Engineer: The target is a HicA family toxin of a type II toxin-antitoxin system, from unclassified Planctomycetota, possibly just one domain: MAERVPFGLVLELLESHGWRLQRIVQPYRIFTKGRELPILIPVEDKMVSTVYVDKIERILRTEGESE

The starting nanobody, numbered sequentially like the target, is: QVQLQESGGGLVQAGGSLRLSCAASGGTLSDYVMAWFRQAPGKAREFAAGIWWNVGITDYEDSVKGRFTISRDNAKNTMYLQMNSLKPEDTAVYYCAAEDGGDHPVVILASSLAYWGKGTQVTVSS

The predicted pose of the binder on its target:
């Protein structure tokens, strides 16, 4: 059974790492940060699947390791 | 296995235009997330334009928005970057990059795009 996380928490996580919600193209939220590849996150019923949250966390960890 | 080859770079005067091509072999582009990155001398590589084929979304870095247009030609298995109103600040090596979007088109590790071209130089003189 896949777990889900409220989008509000995902938004706070991304914002705390400098990512900004730039556009909405339903069902996707499009985040940008400086010169990085944008992150496209599908949101359903104000929730985000943990599959995507895990991928987001990997992106954020790699960012920290690379500077 | 997909291989990418950029072409179309060169020297152009400010205000001019170039069209870059990214030809793919070993697979089709229709299921891939693809992007153009650029790297100016002494600077970090930066995202310029991207296309998420499987969801029909394009996006651009702010400094190129309105001047650059990403597109594709599936018959030729080729992605394009039309660059208009070029500025000296656009001088860089331009790379195309791709990842298979598969059934999860939406969150791709930016730092781990699997396929990269060798780059094509664009030089914009004032």
């Amino acid at each position: 059974m896949a777990e889900r996380v409220p989008f509000g928490l995902v938004l706070e996580l991304l914002e705390s790492h400098g990512w900004r919600l730039q556009r909405i193209v339903q069902p996707y939220r499009i985040f940008t940060k400086g010169r990085e590849l944008p992150i496209l996150i599908p949101v359903e019923d104000k929730m985000v699947s943990t599959v995507y949250v895990d991928k987001i966390e990997r992106i954020l960890r790699t960012e920290g390791e690379s500077e | 296995q997909v291989q990418l080859q950029e072409s179309g770079g060169g020297l152009v005067q400010a205000g001019g235009s170039l069209r870059l091509s990214c030809a793919a072999s070993g697979g089709t582009l229709s299921d891939y997330v693809m992007a153009w990155f650029r790297q100016a001398p002494g600077k970090a590589r930066e995202f310029a334009a991207g296309i998420w084929w499987n969801v029909g979304i394009t996006d651009y870095e702010d400094s190129v928005k309105g001047r650059f247009t990403i597109s594709r030609d599936n018959a030729k298995n080729t992605m394009y970057l039309q660059m208009n109103s070029l500025k000296p600040e656009d001088t860089a090596v331009y790379y195309c990059a791709a990842e298979d979007g598969g059934d999860h088109p939406v969150v791709i590790l930016a730092s781990s795009l699997a396929y990269w071209g060798k780059g094509t130089q664009v030089t914009v003189s004032s």

What is the site like?

Analyst: It spans a target loop from R35 to P38, strands carrying R23, Y28, I39 and L40, and a helical face with Y52, K55, I56 and I59. Every structure and binding effect here is computed, not measured.

Engineer: The first step is A110T in CDR3, where alanine rests against target L37.

Analyst: That is predicted to boost binding. Threonine hydrogen-bonds to target E36 and the L37 backbone, so its hydroxyl probably anchors this loop as a methyl cannot. This becomes the baseline.

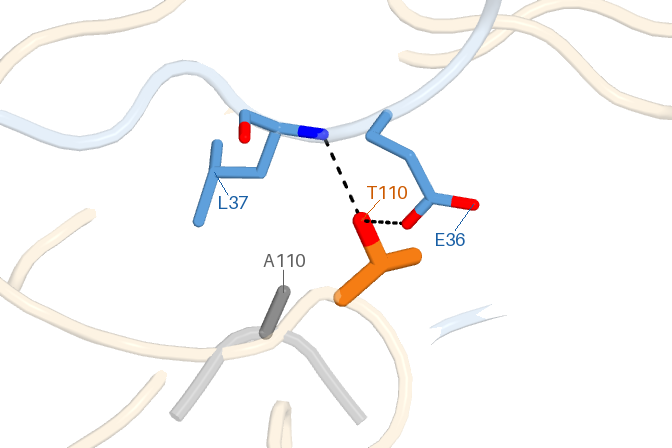
A110T beside target E36 and L37, with the old side chain gray, the new one orange and target residues blue. Here and below, any dashes link polar atoms that lie close in one sampled model; the description keeps to bonds found in a majority of the models.

Engineer: What about P105D with V107P, both in CDR3? P105 has no lasting contact, while V107 touches target I39, Y52, K55, I56 and I59.

Analyst: The pair is predicted to be neutral, so the baseline stays. D105 grazes target Y52 and P107 moves to L40. Binder L109 gains target K55, perhaps offsetting some lost packing.

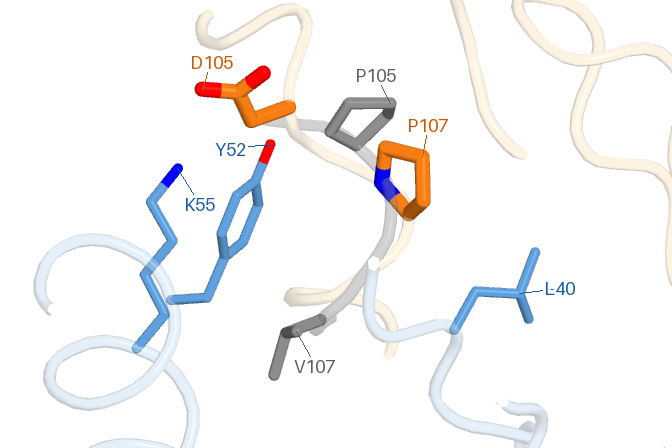
V107P and P105D near target L40, Y52 and K55, with the old binder overlaid on the new pose.

Engineer: Next come W52F in CDR2 and I108V in CDR3. Tryptophan covers target L37, P38 and L40, and isoleucine touches L37.

Analyst: Expect a much weaker binder. F52 keeps those partners, but V108 only brushes target L37 and I59, and binder V107 and L113 lose contacts. Shrinking both side chains may loosen the interface.

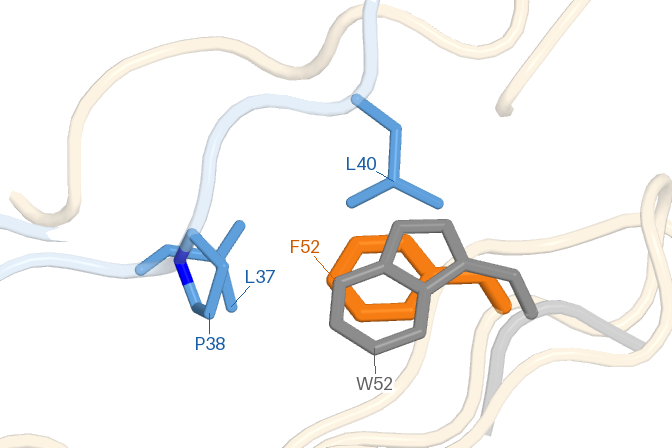
W52F with target L37, P38 and L40.

Engineer: And V106P with V107P? V106 meets target Y28, L40, P42 and Y52, with a backbone hydrogen bond to L40. V107 lies against the helix.

Analyst: Affinity is expected to change little, and neither is kept. The pose shifts, P106 skims target Y52, P107 meets Y28, and binder T110 loses its hydrogen bonds. The contacts don't explain this tolerance.

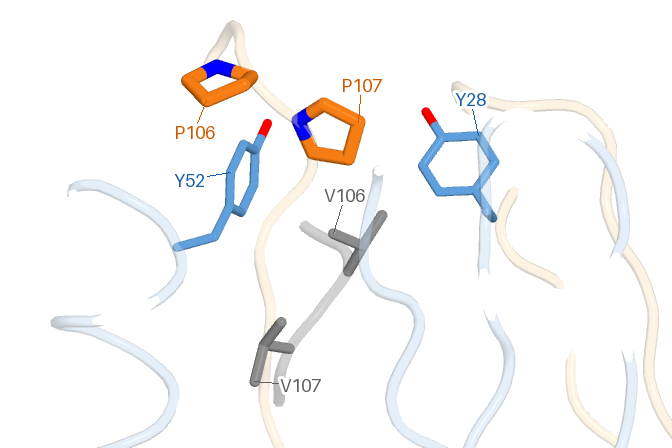
V107P and V106P near target Y28 and Y52, with the old binder overlaid on the new pose.

Engineer: Consider I57V with V107Q. I57, in CDR2, touches target V25, Y28 and L40, and V107 has its helix contacts.

Analyst: These are predicted to diminish binding. V57 trades target Y28 for I30, and Q107 hydrogen-bonds to the L37 backbone. The pose moves and binder F47 loses its backbone bond to target R35, which may outweigh the gains.

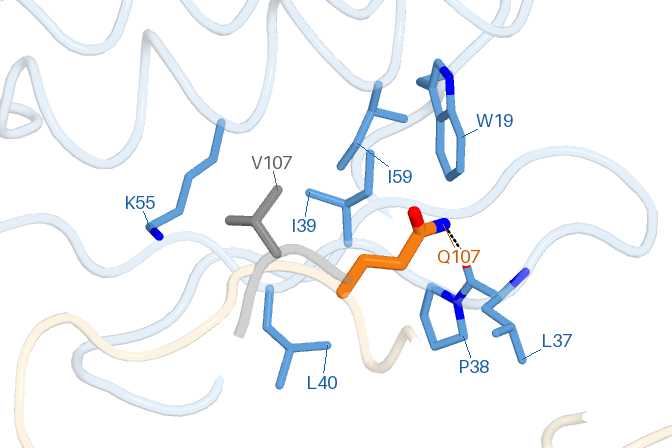
V107Q among target W19, L37, P38, I39, L40, K55 and I59.

Engineer: How about V55W with V107L? V55, in CDR2, touches target Y28, and V107 still sits on the helix.

Analyst: That is expected to hurt. W55 keeps target Y28, while L107 keeps all of valine's partners except Y52. The extra bulk apparently buys nothing, though either mutation could be responsible.

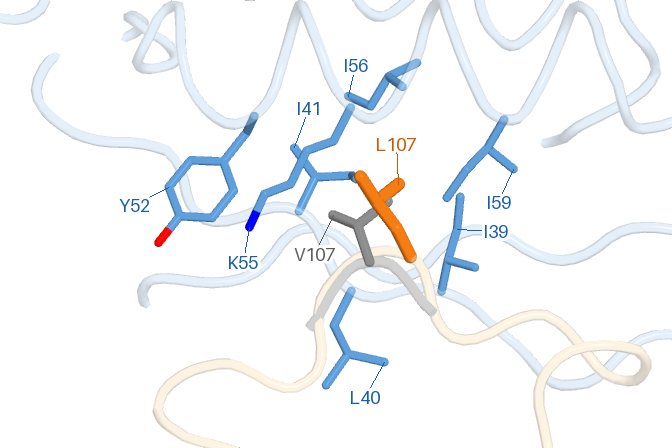
V107L among target I39, L40, I41, Y52, K55, I56 and I59.

Engineer: Now P105D comes with L109T in CDR3. Proline has no steady partner, and leucine touches target I59.

Analyst: Together they are predicted to boost binding greatly, giving a new baseline. D105 forms a salt bridge with target K55, and T109 packs against I39 and I59. Charge pairing plausibly helps, but P105D was neutral alongside V107P, so context seems to matter.

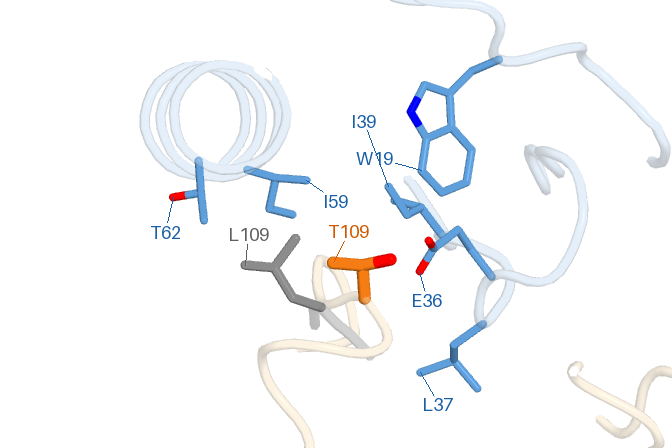
L109T among target W19, E36, L37, I39, I59 and T62.

Engineer: What does L113F do? This CDR3 leucine leans on target L37.

Analyst: It is predicted to be strongly deleterious. F113 still reaches target L37, but binder F37 loses that contact, T110 loses its bond to target E36, and binder R38 nears the like-charged target R35. The ring probably crowds this junction.

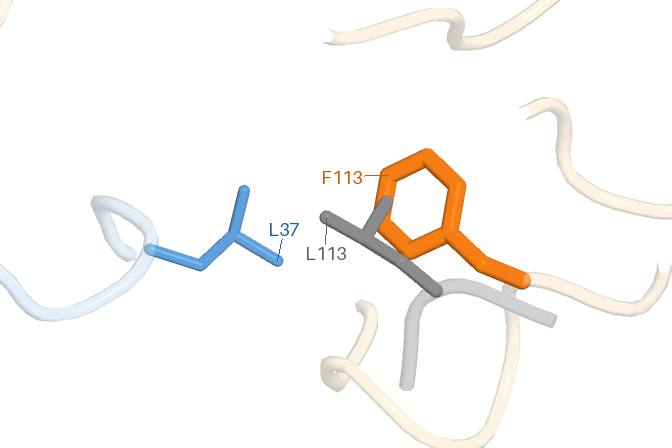
L113F beside target L37.

Engineer: Take V106Y with I108V. V106 now touches target Y28 and L40, and I108 touches L37.

Analyst: This is expected to be a stronger binder, and both carry forward. Y106 keeps those partners and makes a backbone hydrogen bond with target L40, while V108 lightly touches L37, P38, I39 and I59. Binder V33, D103 and D105 gain contacts, suggesting better seating, though neither mutation alone can be credited.

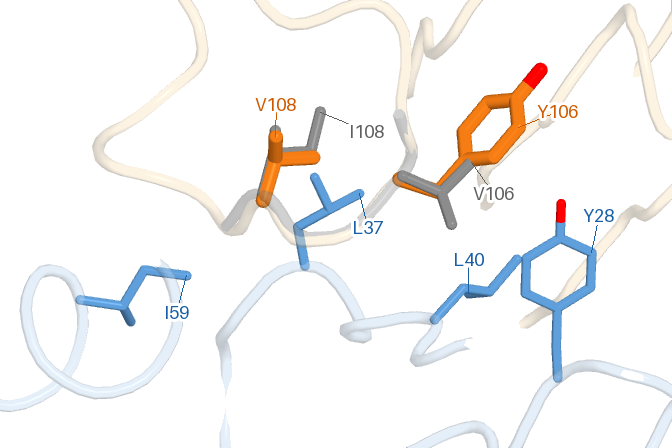
V106Y and I108V with target Y28, L37, L40 and I59.

Engineer: And T58L in CDR2? The threonine's backbone hydrogen-bonds to target R23.

Analyst: It is predicted to be neutral, so T58 stays. Leucine keeps the bond, presumably because the side chain plays no part in it.

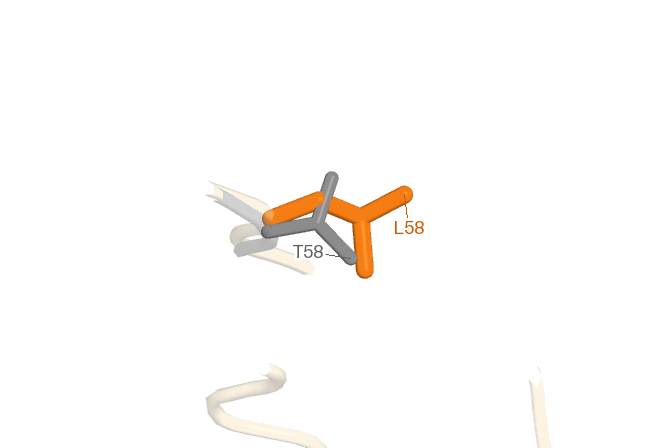
T58L, with no target residue close enough to draw.

Engineer: What about Y106F? Tyrosine contacts target Y28 and bonds to the L40 backbone.

Analyst: Expected affinity is about the same, and tyrosine stays. F106 only grazes target L40 and Y52, and binder D103 and D105 lose some packing. The hydroxyl appears dispensable.

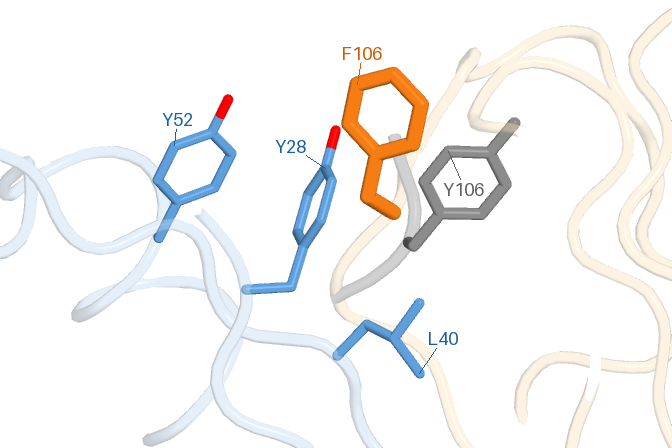
Y106F with target Y28, L40 and Y52.

Engineer: Then W52I with T110L. W52 covers target L37, P38 and L40, while T110 bonds to E36 and the L37 backbone.

Analyst: They are predicted to diminish binding sharply. No reliable pose emerges, so new contacts can't be read. Losing both a broad ring and a hydroxyl anchor is a plausible cause.

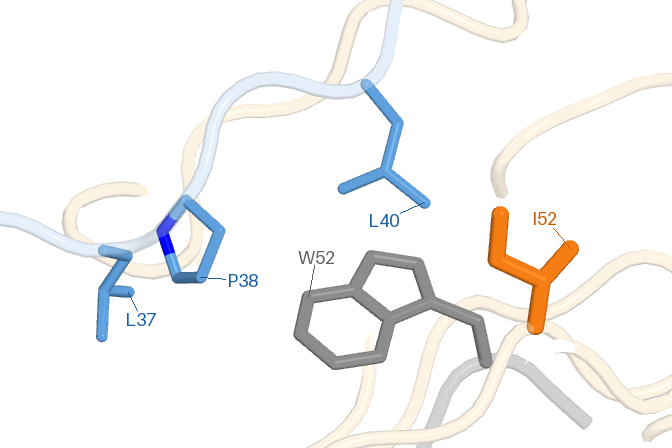
W52I with target L37, P38 and L40.

Engineer: How do Y106Q and T110D fare? Y106 holds target Y28 and L40, and T110 holds E36 and L37.

Analyst: They are expected to reduce affinity severely. The pose shifts, Q106 finds no stable partner, D110 barely reaches target I59, and binder D105 loses its salt bridge. Aspartate may be repelled by target E36.

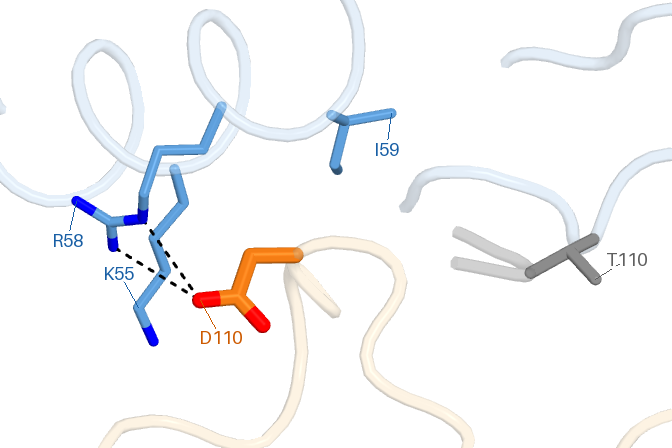
T110D near target K55, R58 and I59, with the old binder overlaid on the new pose.

Engineer: Next, D103Q with V107R. D103, in CDR3, forms a salt bridge with target K55, and V107 touches Y52, K55 and I56.

Analyst: The prediction is a far weaker binder. In a shifted pose, Q103 has no lasting contact and R107 skims target V51, although binder E99 picks up K55. Removing an acid and adding a base probably sits badly beside that lysine.

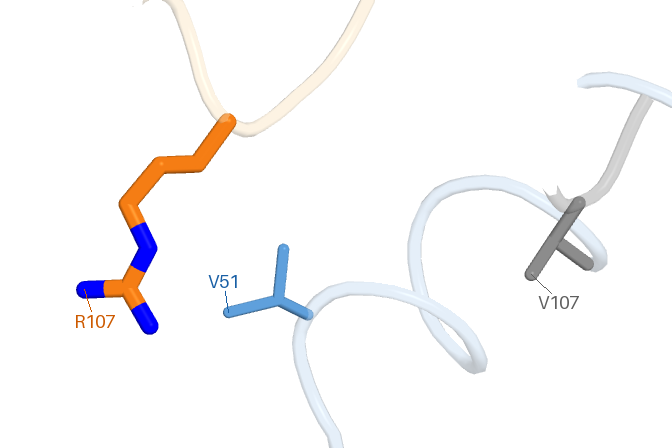
V107R near target V51, with the old binder overlaid on the new pose.

Engineer: And V107I with T110H? Valine meets target Y52, K55 and I56, and threonine bonds to E36 and L37.

Analyst: That is expected to hurt badly. I107 adds target I41, and H110 keeps the E36 bond, but both H110 and binder T109 lose backbone bonds to target L37. Histidine may be too bulky there, though isoleucine could share the blame.

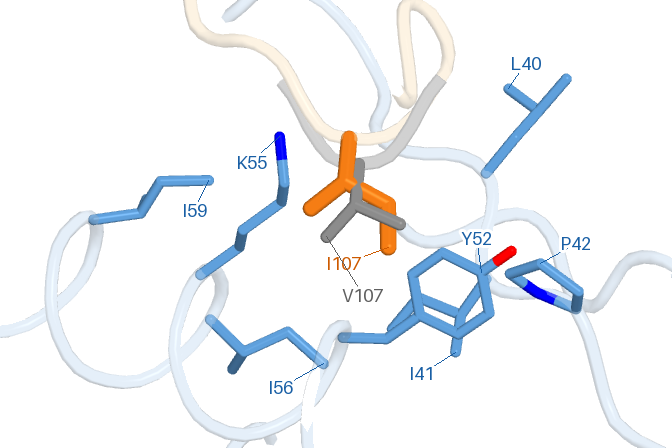
V107I among target L40, I41, P42, Y52, K55, I56 and I59.

Engineer: What of I57F with Y106F? I57 touches target V25, Y28 and L40, and Y106 touches Y28 and L40.

Analyst: The combination is predicted to be neutral and isn't kept. F57 swaps target Y28 for I30, while F106 meets Y28, P42 and Y52. Fresh hydrophobic packing may balance the lost backbone bonds to target L40 and R23.

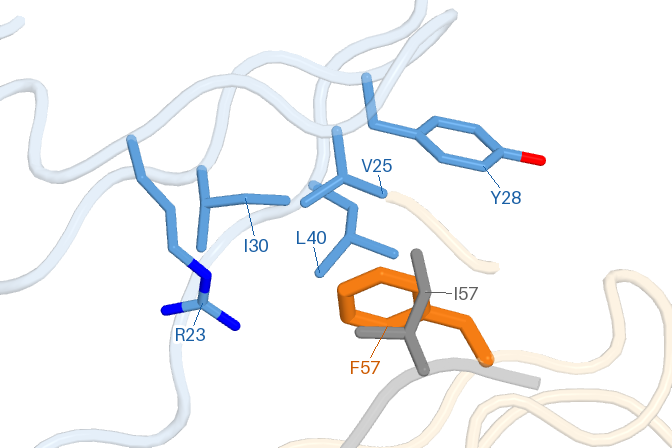
I57F with target R23, V25, Y28, I30 and L40.

Engineer: Which design comes out best?

Analyst: The one carrying P105D, V106Y, I108V, L109T and A110T. It has a confidently modelled interface and is expected to be a much stronger binder than the start: QVQLQESGGGLVQAGGSLRLSCAASGGTLSDYVMAWFRQAPGKAREFAAGIWWNVGITDYEDSVKGRFTISRDNAKNTMYLQMNSLKPEDTAVYYCAAEDGGDHDYVVTTSSLAYWGKGTQVTVSS

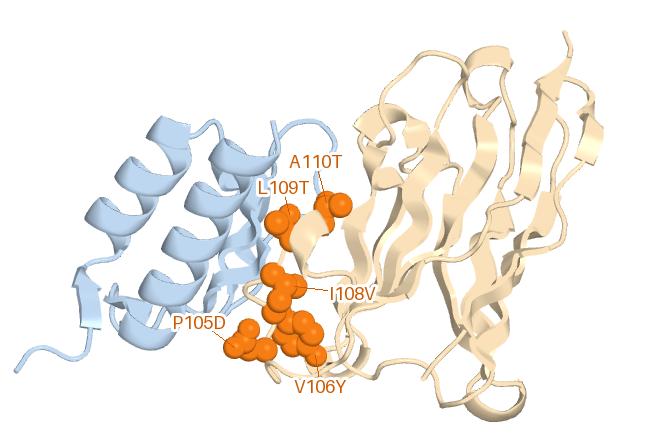
The final complex, with the target pale blue, the binder pale orange and the changed side chains as orange spheres.

Engineer: So what does this target want from a binder?

Analyst: The predictions favor a hydrophobic cradle around target L37, built from binder V33, F37, F47, W52 and L113. They also favor small hydroxyl side chains beside that loop: binder T110 bonds to target E36, and both T109 and T110 bond to the L37 backbone. Acids at binder 103 and 105 pair with target K55, and binder D59 pairs with target R23. Binder 106 suits tyrosine or phenylalanine near target Y28 and L40, binder 57 suits a hydrophobic side chain, and compact V107 fits the helix.

The predictions disfavor phenylalanine at binder 113. Less certainly, since those mutations came in pairs, they disfavor shrinking W52, replacing T110 with something bulky or acidic, and putting anything larger than valine at 107.